Mutating a minibinder against a bacterial plasmid stabilization system protein

The target is a plasmid stabilization system protein from bacteria.

Target sequence: MGRYRLSTTAQADLIDILAWTQRQFGEAARKRYETLLVTALRDISSQPDRSGSVERPELGDGVRSWHLHLSRDRARTATGIVRRPRHFLIYRVEDDQVVVGRVLHDAMELARHLDAEALWK

Starting binder sequence: MEDEEDELKKIFKLLDKVVKKVKKRKKKGFKSKSSKNEIIMFVKKFLRVSGNDKKIPYVVRFVKSLFKS

A model of the two together, with the target as the first chain:
């Protein structure tokens, strides 16, 4: 796996998503989502500009998005896959390291949620 | 060097431990109202002694969501 880190806000986003998933669909669903996240982080950290990654200049210089559905089929667990992933990883490369700034639902207006440089810390 | 255990997996292991502690205390307690606050205080203590102070707000939010169902 290539180098990466999660901003403080991205960690909060992930934990909130996992909480919601477990509440709505149970512990097995949370574990499937965790495997999806590991797989997606591996995908973007090994090749940040890989096919399917979208440049997001409206969100900031060098910002890209990766929709989790692109990692779905490689993220199988004993209980299956996440069938309809609904989140973007929002990231950029800093000194050859992928930094995930947010994890946002695909129904969100992304620019409203990336309005401060502090979010990348 | 801590490059063998990545940040995501550390978070997931922490959540697994918290879920286990919450489940154990819920089964032991059957006093759902007051035991919710006791579980939250226990989780905060656990996070402090394990060096996860900065994650307390997010993990407490996770724990609270386990009581909403």

All structures and binding effects here are model predictions, so experiments might show something different.

Trial 1 is p.Ile11Leu, in the binder's first helix, where Ile11 rests against target Gln11 and Ile15. Carrying this mutation, the binder is predicted to bind better than the starting design, and it becomes the parent sequence. Leu11 only grazes target Ile15, but nearby contacts rearrange: binder Glu4 settles against target Tyr4 and Arg5, and binder Glu5 replaces Asp6 in hydrogen bonding to that tyrosine. The gain may come from this reseating of the helix rather than from leucine's own contact.

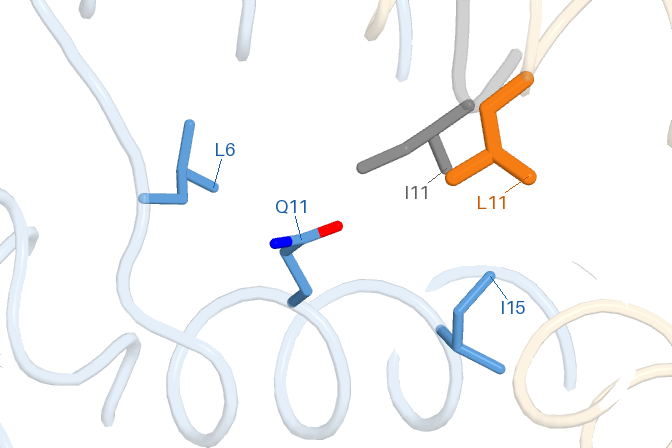
Mutation p.Ile11Leu, with the old side chain gray, the new one orange, and target Leu6, Gln11 and Ile15 blue. Each close-up shows one of several predicted models, with close polar atoms joined by dashes; the text goes by what most predictions agree on, which may be fewer bonds.

Trial 2 combines p.Phe12Met and p.Asp16Gln. Binder Phe12 lies against target Leu14, Leu18 and Glu34, while binder Asp16 forms salt bridges with target Arg30 and Lys31, close to the like-charged Glu27. The variant behaves in the model as a severely compromised binder. It has no reliable placement on the target. Losing the aromatic ring, the salt bridges or both could be responsible.

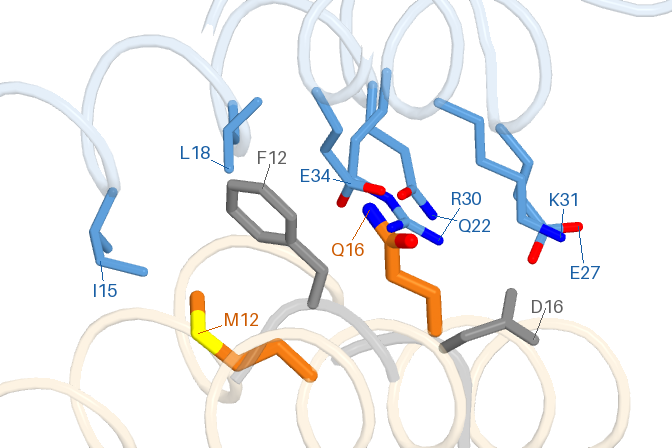
Mutations p.Phe12Met and p.Asp16Gln overlaid on the parent pose, near target Leu18, Arg30, Lys31 and Glu34.

Trial 3 is p.Glu7Pro, at a first-helix residue with no lasting target contact in the parent sequence. Given this mutation, the variant is expected to fall short of the parent in binding. Pro7 brushes target Tyr4, binder Glu4 loses its packing, and the hydrogen bond to the tyrosine reverts from binder Glu5 to Asp6. Proline lacks a backbone amide hydrogen and may distort this end of the helix.

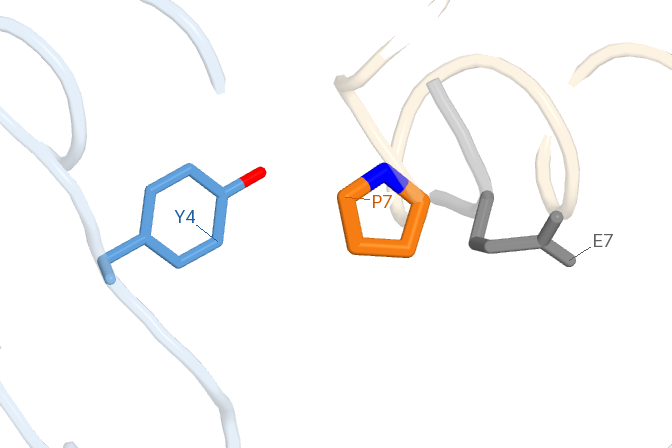
Mutation p.Glu7Pro beside target Tyr4.

Trial 4 is p.Leu8Met. Binder Leu8 makes only light contact with target Tyr4, Leu6, Leu14, Val38 and Leu41. In this model, the mutation appears to leave the binder no better or worse at binding, and it is not kept. Met8 sits more firmly against target Tyr4, Val38 and Leu41, while binder Leu15 loses contact with target Ile15. The gain and loss may cancel.

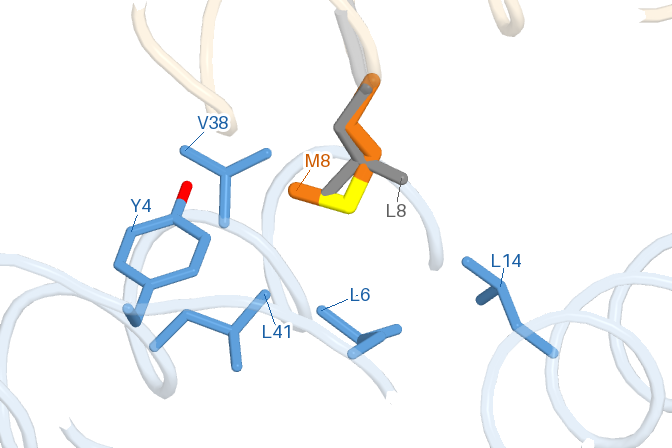
Mutation p.Leu8Met among target Tyr4, Leu6, Leu14, Val38 and Leu41.

Trial 5 is p.Ser69Gln, at the binder's C-terminus, which has no stable target contact. From what the model says, this mutation likely diminishes binding. Gln69 finds no partner either. Far along the chain, binder Glu7 engages target Tyr4 and Leu6, while binder Glu4 and Glu5 lose contacts. Nothing at the mutated site explains the decline.

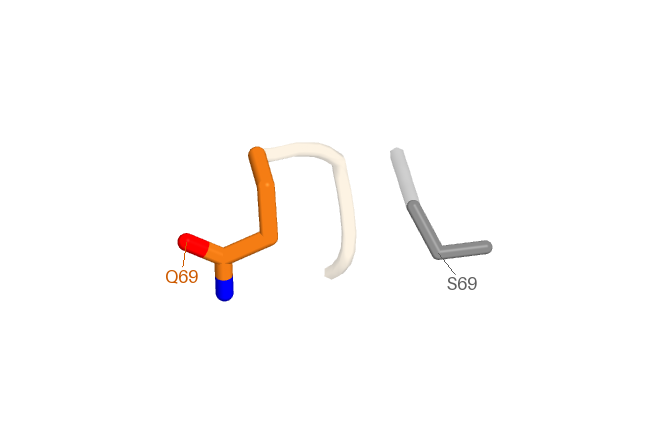
Mutation p.Ser69Gln, with the old binder overlaid on the new pose and no target residue close enough to draw.

Trial 6 pairs p.Phe62Glu with p.Lys68Trp. Phe62, in the binder's third helix, presses against target Leu18, Ala19 and Arg30, and binder Lys68 just reaches target Arg23. Carrying both, the binder is predicted to bind far worse than the parent sequence. Glu62 touches target Ile15 and Ala19 but brings negative charge near target Asp16, and Trp68 makes no steady contact. Trading aromatic packing for repulsion is a plausible cause, though neither mutation is tested alone.

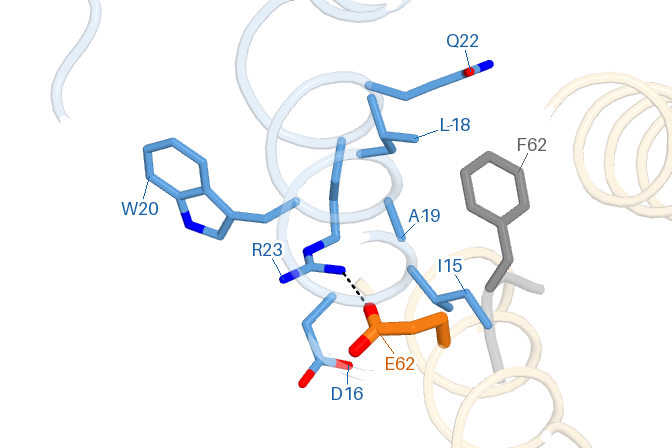
Mutation p.Phe62Glu near target Ile15, Asp16, Leu18 and Ala19.

Trial 7 combines p.Val19Asn and p.Ser65Asn. Binder Val19 skims target Gln22, Glu27 and Arg30, and binder Ser65 has a backbone hydrogen bond with target Arg23. The variant behaves in the model as an improved binder and becomes the parent sequence. Asn19 hydrogen bonds to target Gln22 and Glu27. Asn65 keeps the backbone bond, adds a hydrogen bond to target Asp16 and, along with binder Leu66, contacts target Ala19. Amides seem to suit these polar surroundings, but either mutation or both could supply the gain.

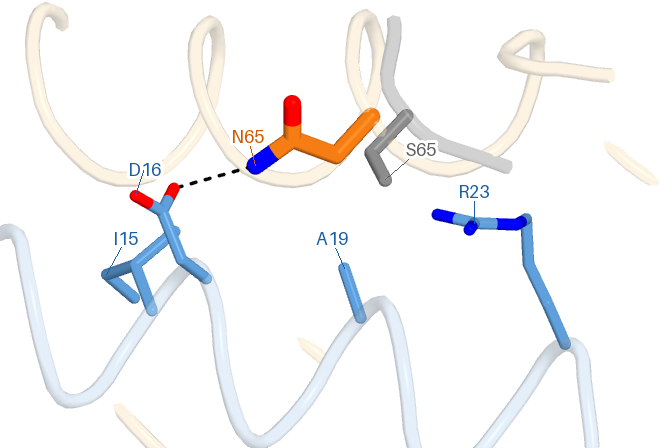
Mutation p.Ser65Asn near target Ile15, Asp16, Ala19 and Arg23.

Trial 8 pairs p.Leu8Met with p.Phe30Pro. Binder Leu8 sits loosely on the target's hydrophobic patch around Tyr4 and Val38, and Phe30 occupies a binder loop without steady target contact. Given both mutations, the variant is expected to fall far short of the parent sequence in binding. The pose shifts: Met8 meets target Tyr4, Pro30 meets target Arg23, and binder Glu4 and Glu5 lose contacts. Methionine alone is neutral in the earlier parent, so suspicion falls on proline reshaping the loop.

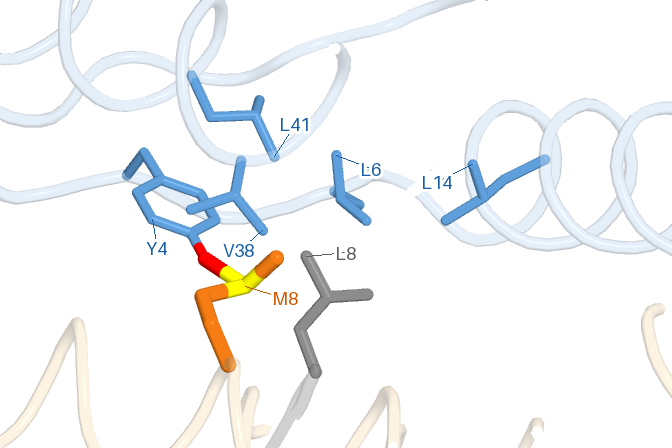
Mutation p.Leu8Met with target Tyr4, Leu6, Leu14, Val38 and Leu41.

Trial 9 is p.Leu8Val, replacing the same leucine that lightly touches the target's Tyr4 patch. In this model, the mutation appears to leave the binder worse at binding. Val8 nestles against target Tyr4, Leu6, Val38 and Leu41, with a backbone hydrogen bond to Tyr4. However, binder Glu5 loses its own bond to that tyrosine, and binder Phe12 leaves target Leu14. The shorter, beta-branched side chain may draw the helix inward at its neighbors' expense.

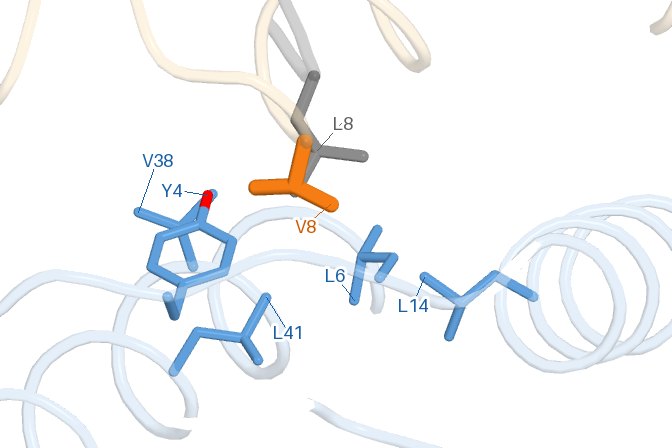
Mutation p.Leu8Val among target Tyr4, Leu6, Leu14, Val38 and Leu41.

Trial 10 is p.Tyr58Gln, in the binder's third helix, where Tyr58 leans on target Gln11 and Ile15. From what the model says, the mutation likely has little effect on binding, and the parent sequence stays. Gln58 hydrogen bonds to target Gln11 and retains contact with target Ile15, although binder Leu15 loses it. The ring seems dispensable here.

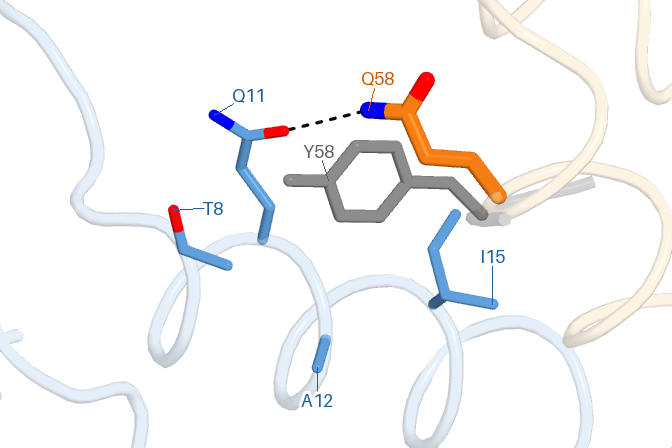
Mutation p.Tyr58Gln near target Thr8, Gln11, Ala12 and Ile15.

Trial 11 combines p.Ile40Val and p.Arg61Lys. Ile40, in the binder's second helix, has no persistent target contact. Binder Arg61 lies across target Ala12 and Ile15 and forms a salt bridge with target Asp16. Carrying both mutations, the binder is predicted to bind much worse than the parent sequence. Lys61 keeps the salt bridge but leaves target Ala12 and Ile15, and Val40 stays unengaged. Charge alone may not replace arginine, or valine may loosen the binder's own fold.

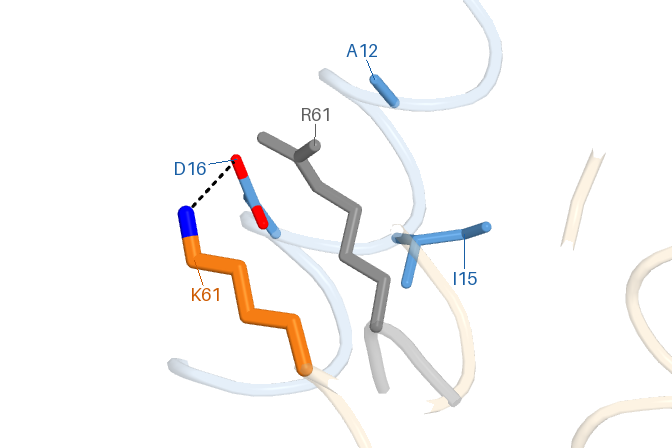
Mutation p.Arg61Lys near target Ala12, Ile15 and Asp16.

Trial 12 is p.Leu15Gln, at a first-helix leucine that touches target Ile15. The variant behaves in the model as a badly compromised binder. No dependable pose emerges, so its contacts cannot be read. A polar amide is probably costly to bury against this hydrophobic part of the target.

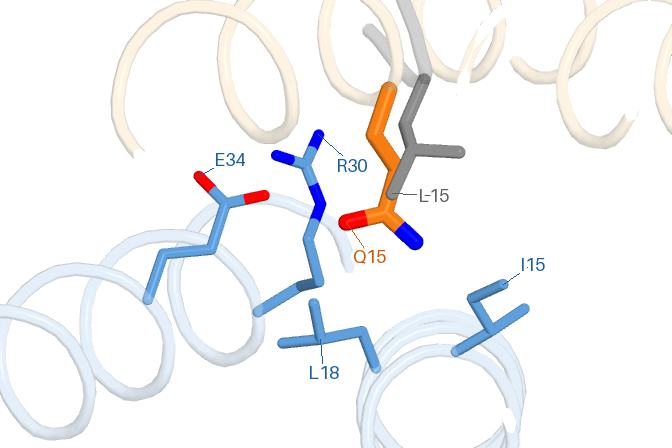
Mutation p.Leu15Gln near target Ile15, Leu18, Arg30 and Glu34.

Trial 13 pairs p.Phe12Trp with p.Arg61Trp. Binder Phe12 contacts target Leu14, Leu18 and Glu34, and binder Arg61 contacts target Ala12, Ile15 and Asp16. Given both mutations, the variant is expected to bind far less well than the parent sequence. Its position on the target is uncertain. Tryptophan may be too bulky at binder position 12 and cannot form the salt bridge at 61, but the two effects cannot be separated.

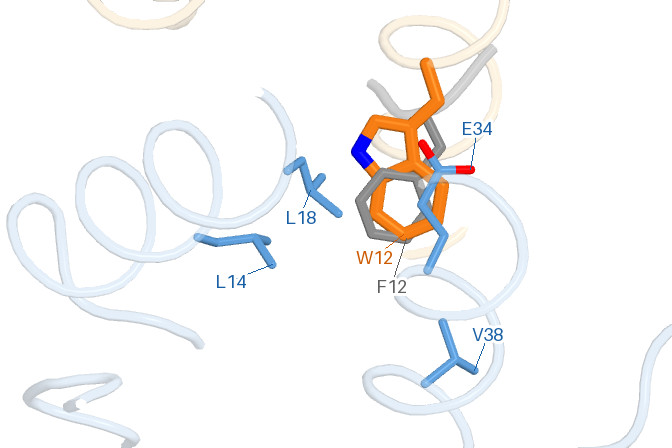
Mutation p.Phe12Trp overlaid on the parent pose, near target Leu14, Leu18, Glu34 and Val38.

Trial 14 combines p.Arg61Gly and p.Ser69Tyr, replacing the arginine paired with target Asp16 and the unengaged terminal serine. In this model, the mutations appear to leave the binder far worse at binding. Neither new residue holds a target contact. Glycine gives up arginine's packing and salt bridge and may weaken the helix. The tyrosine could also contribute, since position 69 is sensitive to change in trial 5.

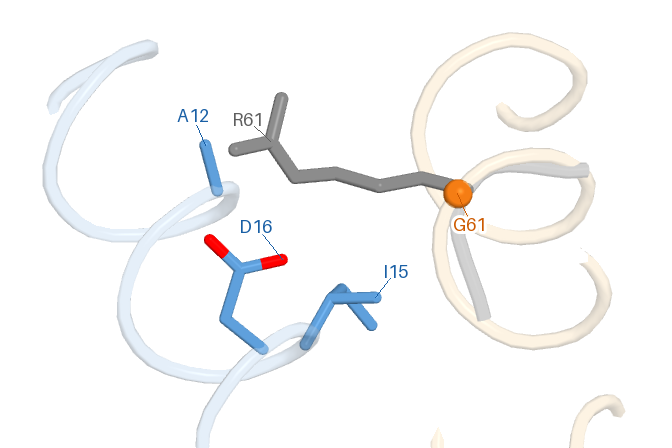
Mutation p.Arg61Gly near target Ala12, Ile15 and Asp16.

Trial 15 is p.Tyr58Phe, removing the hydroxyl from the ring that meets target Gln11 and Ile15. From what the model says, this likely leaves binding about the same, and it is not carried forward. Phe58 keeps both contacts and adds target Ala12, suggesting that the hydroxyl contributes little.

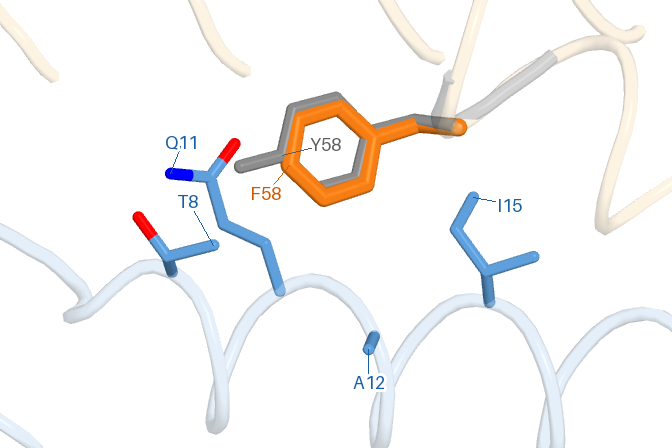
Mutation p.Tyr58Phe near target Thr8, Gln11, Ala12 and Ile15.

Trial 16 pairs p.Glu5Asp with p.Phe12Tyr. Binder Glu5 hydrogen bonds to target Tyr4, touches target Val38 and forms a salt bridge with target Arg42. Binder Phe12 sits against target Leu14, Leu18 and Glu34. Carrying both mutations, the binder is predicted to bind far worse than the parent sequence. The model cannot place it reliably. Aspartate may be too short to reach glutamate's partners, or the added hydroxyl may fit poorly beside the target's leucines.

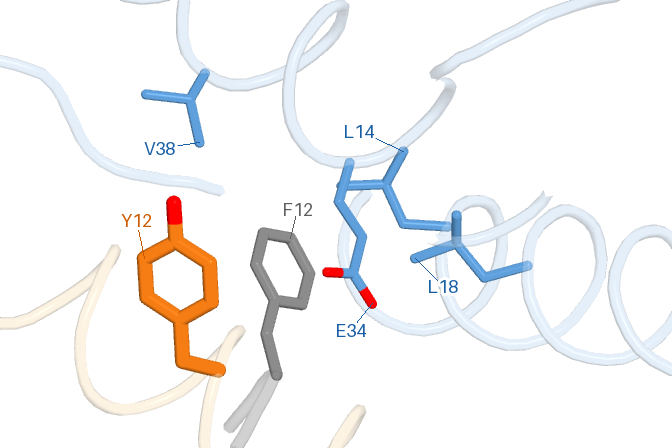
Mutation p.Phe12Tyr near target Leu14, Leu18, Glu34 and Val38.

Trial 17 is p.Lys9Arg, at a binder lysine close to the positive charge of target Arg42. The variant behaves in the model as a binder equivalent to the parent sequence and is not kept. Arg9 faces the same like charge, so any repulsion presumably persists.

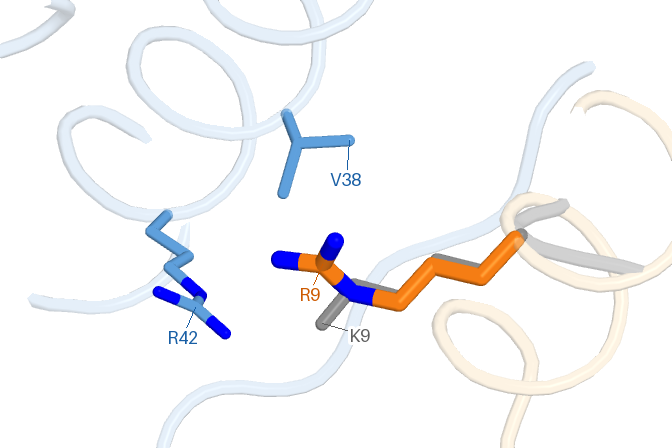
Mutation p.Lys9Arg near target Val38 and Arg42.

Trial 18 is p.Glu2Asp, in the binder's N-terminal loop, where Glu2 has no regular target partner. Given this mutation, the variant is expected to roughly equal the parent sequence in binding, and the parent stays. Asp2 is also unengaged, which probably explains why shortening the side chain matters little.

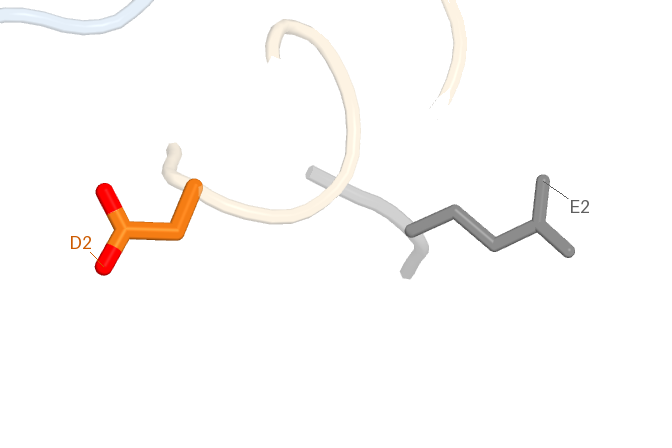
Mutation p.Glu2Asp, with the old binder overlaid on the new pose and no target residue close enough to draw.

Trial 19 is p.Tyr58Val, again replacing the ring against target Gln11 and Ile15. In this model, the mutation appears to leave the binder no better or worse at binding, and it is not adopted. Val58 touches only target Ile15. Elsewhere, binder Leu8 closes on target Leu6, and binder Lys20 approaches the like-charged target Lys31. Every residue tried at position 58 reaches target Ile15, which may be all this site requires.

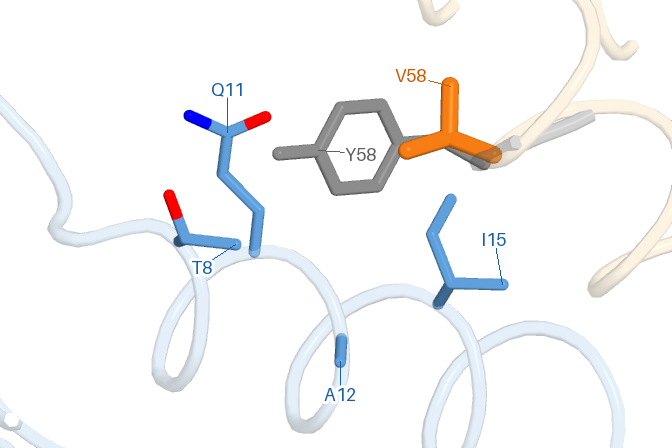
Mutation p.Tyr58Val near target Thr8, Gln11, Ala12 and Ile15.

The best design is the one from trial 7, carrying p.Ile11Leu, p.Val19Asn and p.Ser65Asn. It is predicted to bind far better than the starting design, with a confidently modelled interface.

Final binder sequence: MEDEEDELKKLFKLLDKVNKKVKKRKKKGFKSKSSKNEIIMFVKKFLRVSGNDKKIPYVVRFVKNLFKS

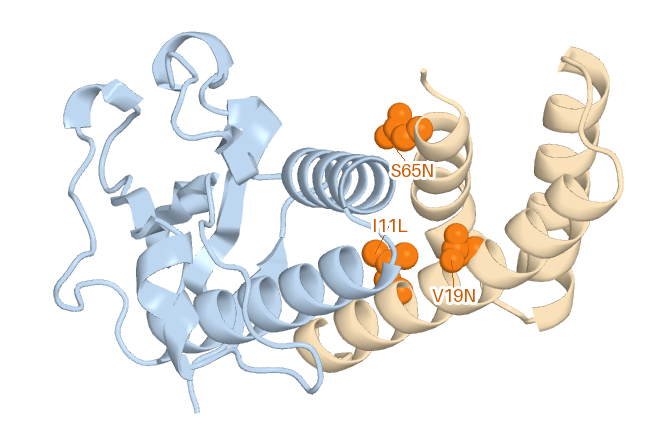
The final complex, with the target pale blue, the binder pale orange and the side chains that differ from the start as orange spheres.

The predictions favor a binder whose first and third helices cover target Leu14, Ile15, Leu18 and Ala19 with hydrophobic side chains, here binder Phe12, Leu15 and Phe62. The evidence is most direct for Leu15, since the phenylalanines change only in double mutants. On the binder, leucine is also preferred to isoleucine at position 11, and leucine or methionine to valine at 8.

Around this center, the predictions favor matched polar partners. Binder Arg61 pairs with target Asp16, binder Asp16 with target Arg30 and Lys31, and binder Glu5 with target Tyr4 and Arg42. Binder Asn19 and Asn65, favored as a pair, add hydrogen bonds to target Gln22, Glu27 and Asp16. Binder position 58 accepts aromatic, amide or small branched side chains, and positions 2 and 9 tolerate the charge-preserving swaps tried.

On the binder, the predictions argue against proline at 7 and glutamine at 15 or 69. With less certainty, because the mutations come in pairs, they also disfavor proline at 30, a negative charge at 62, and replacing Phe12 or Arg61, even with a close chemical relative.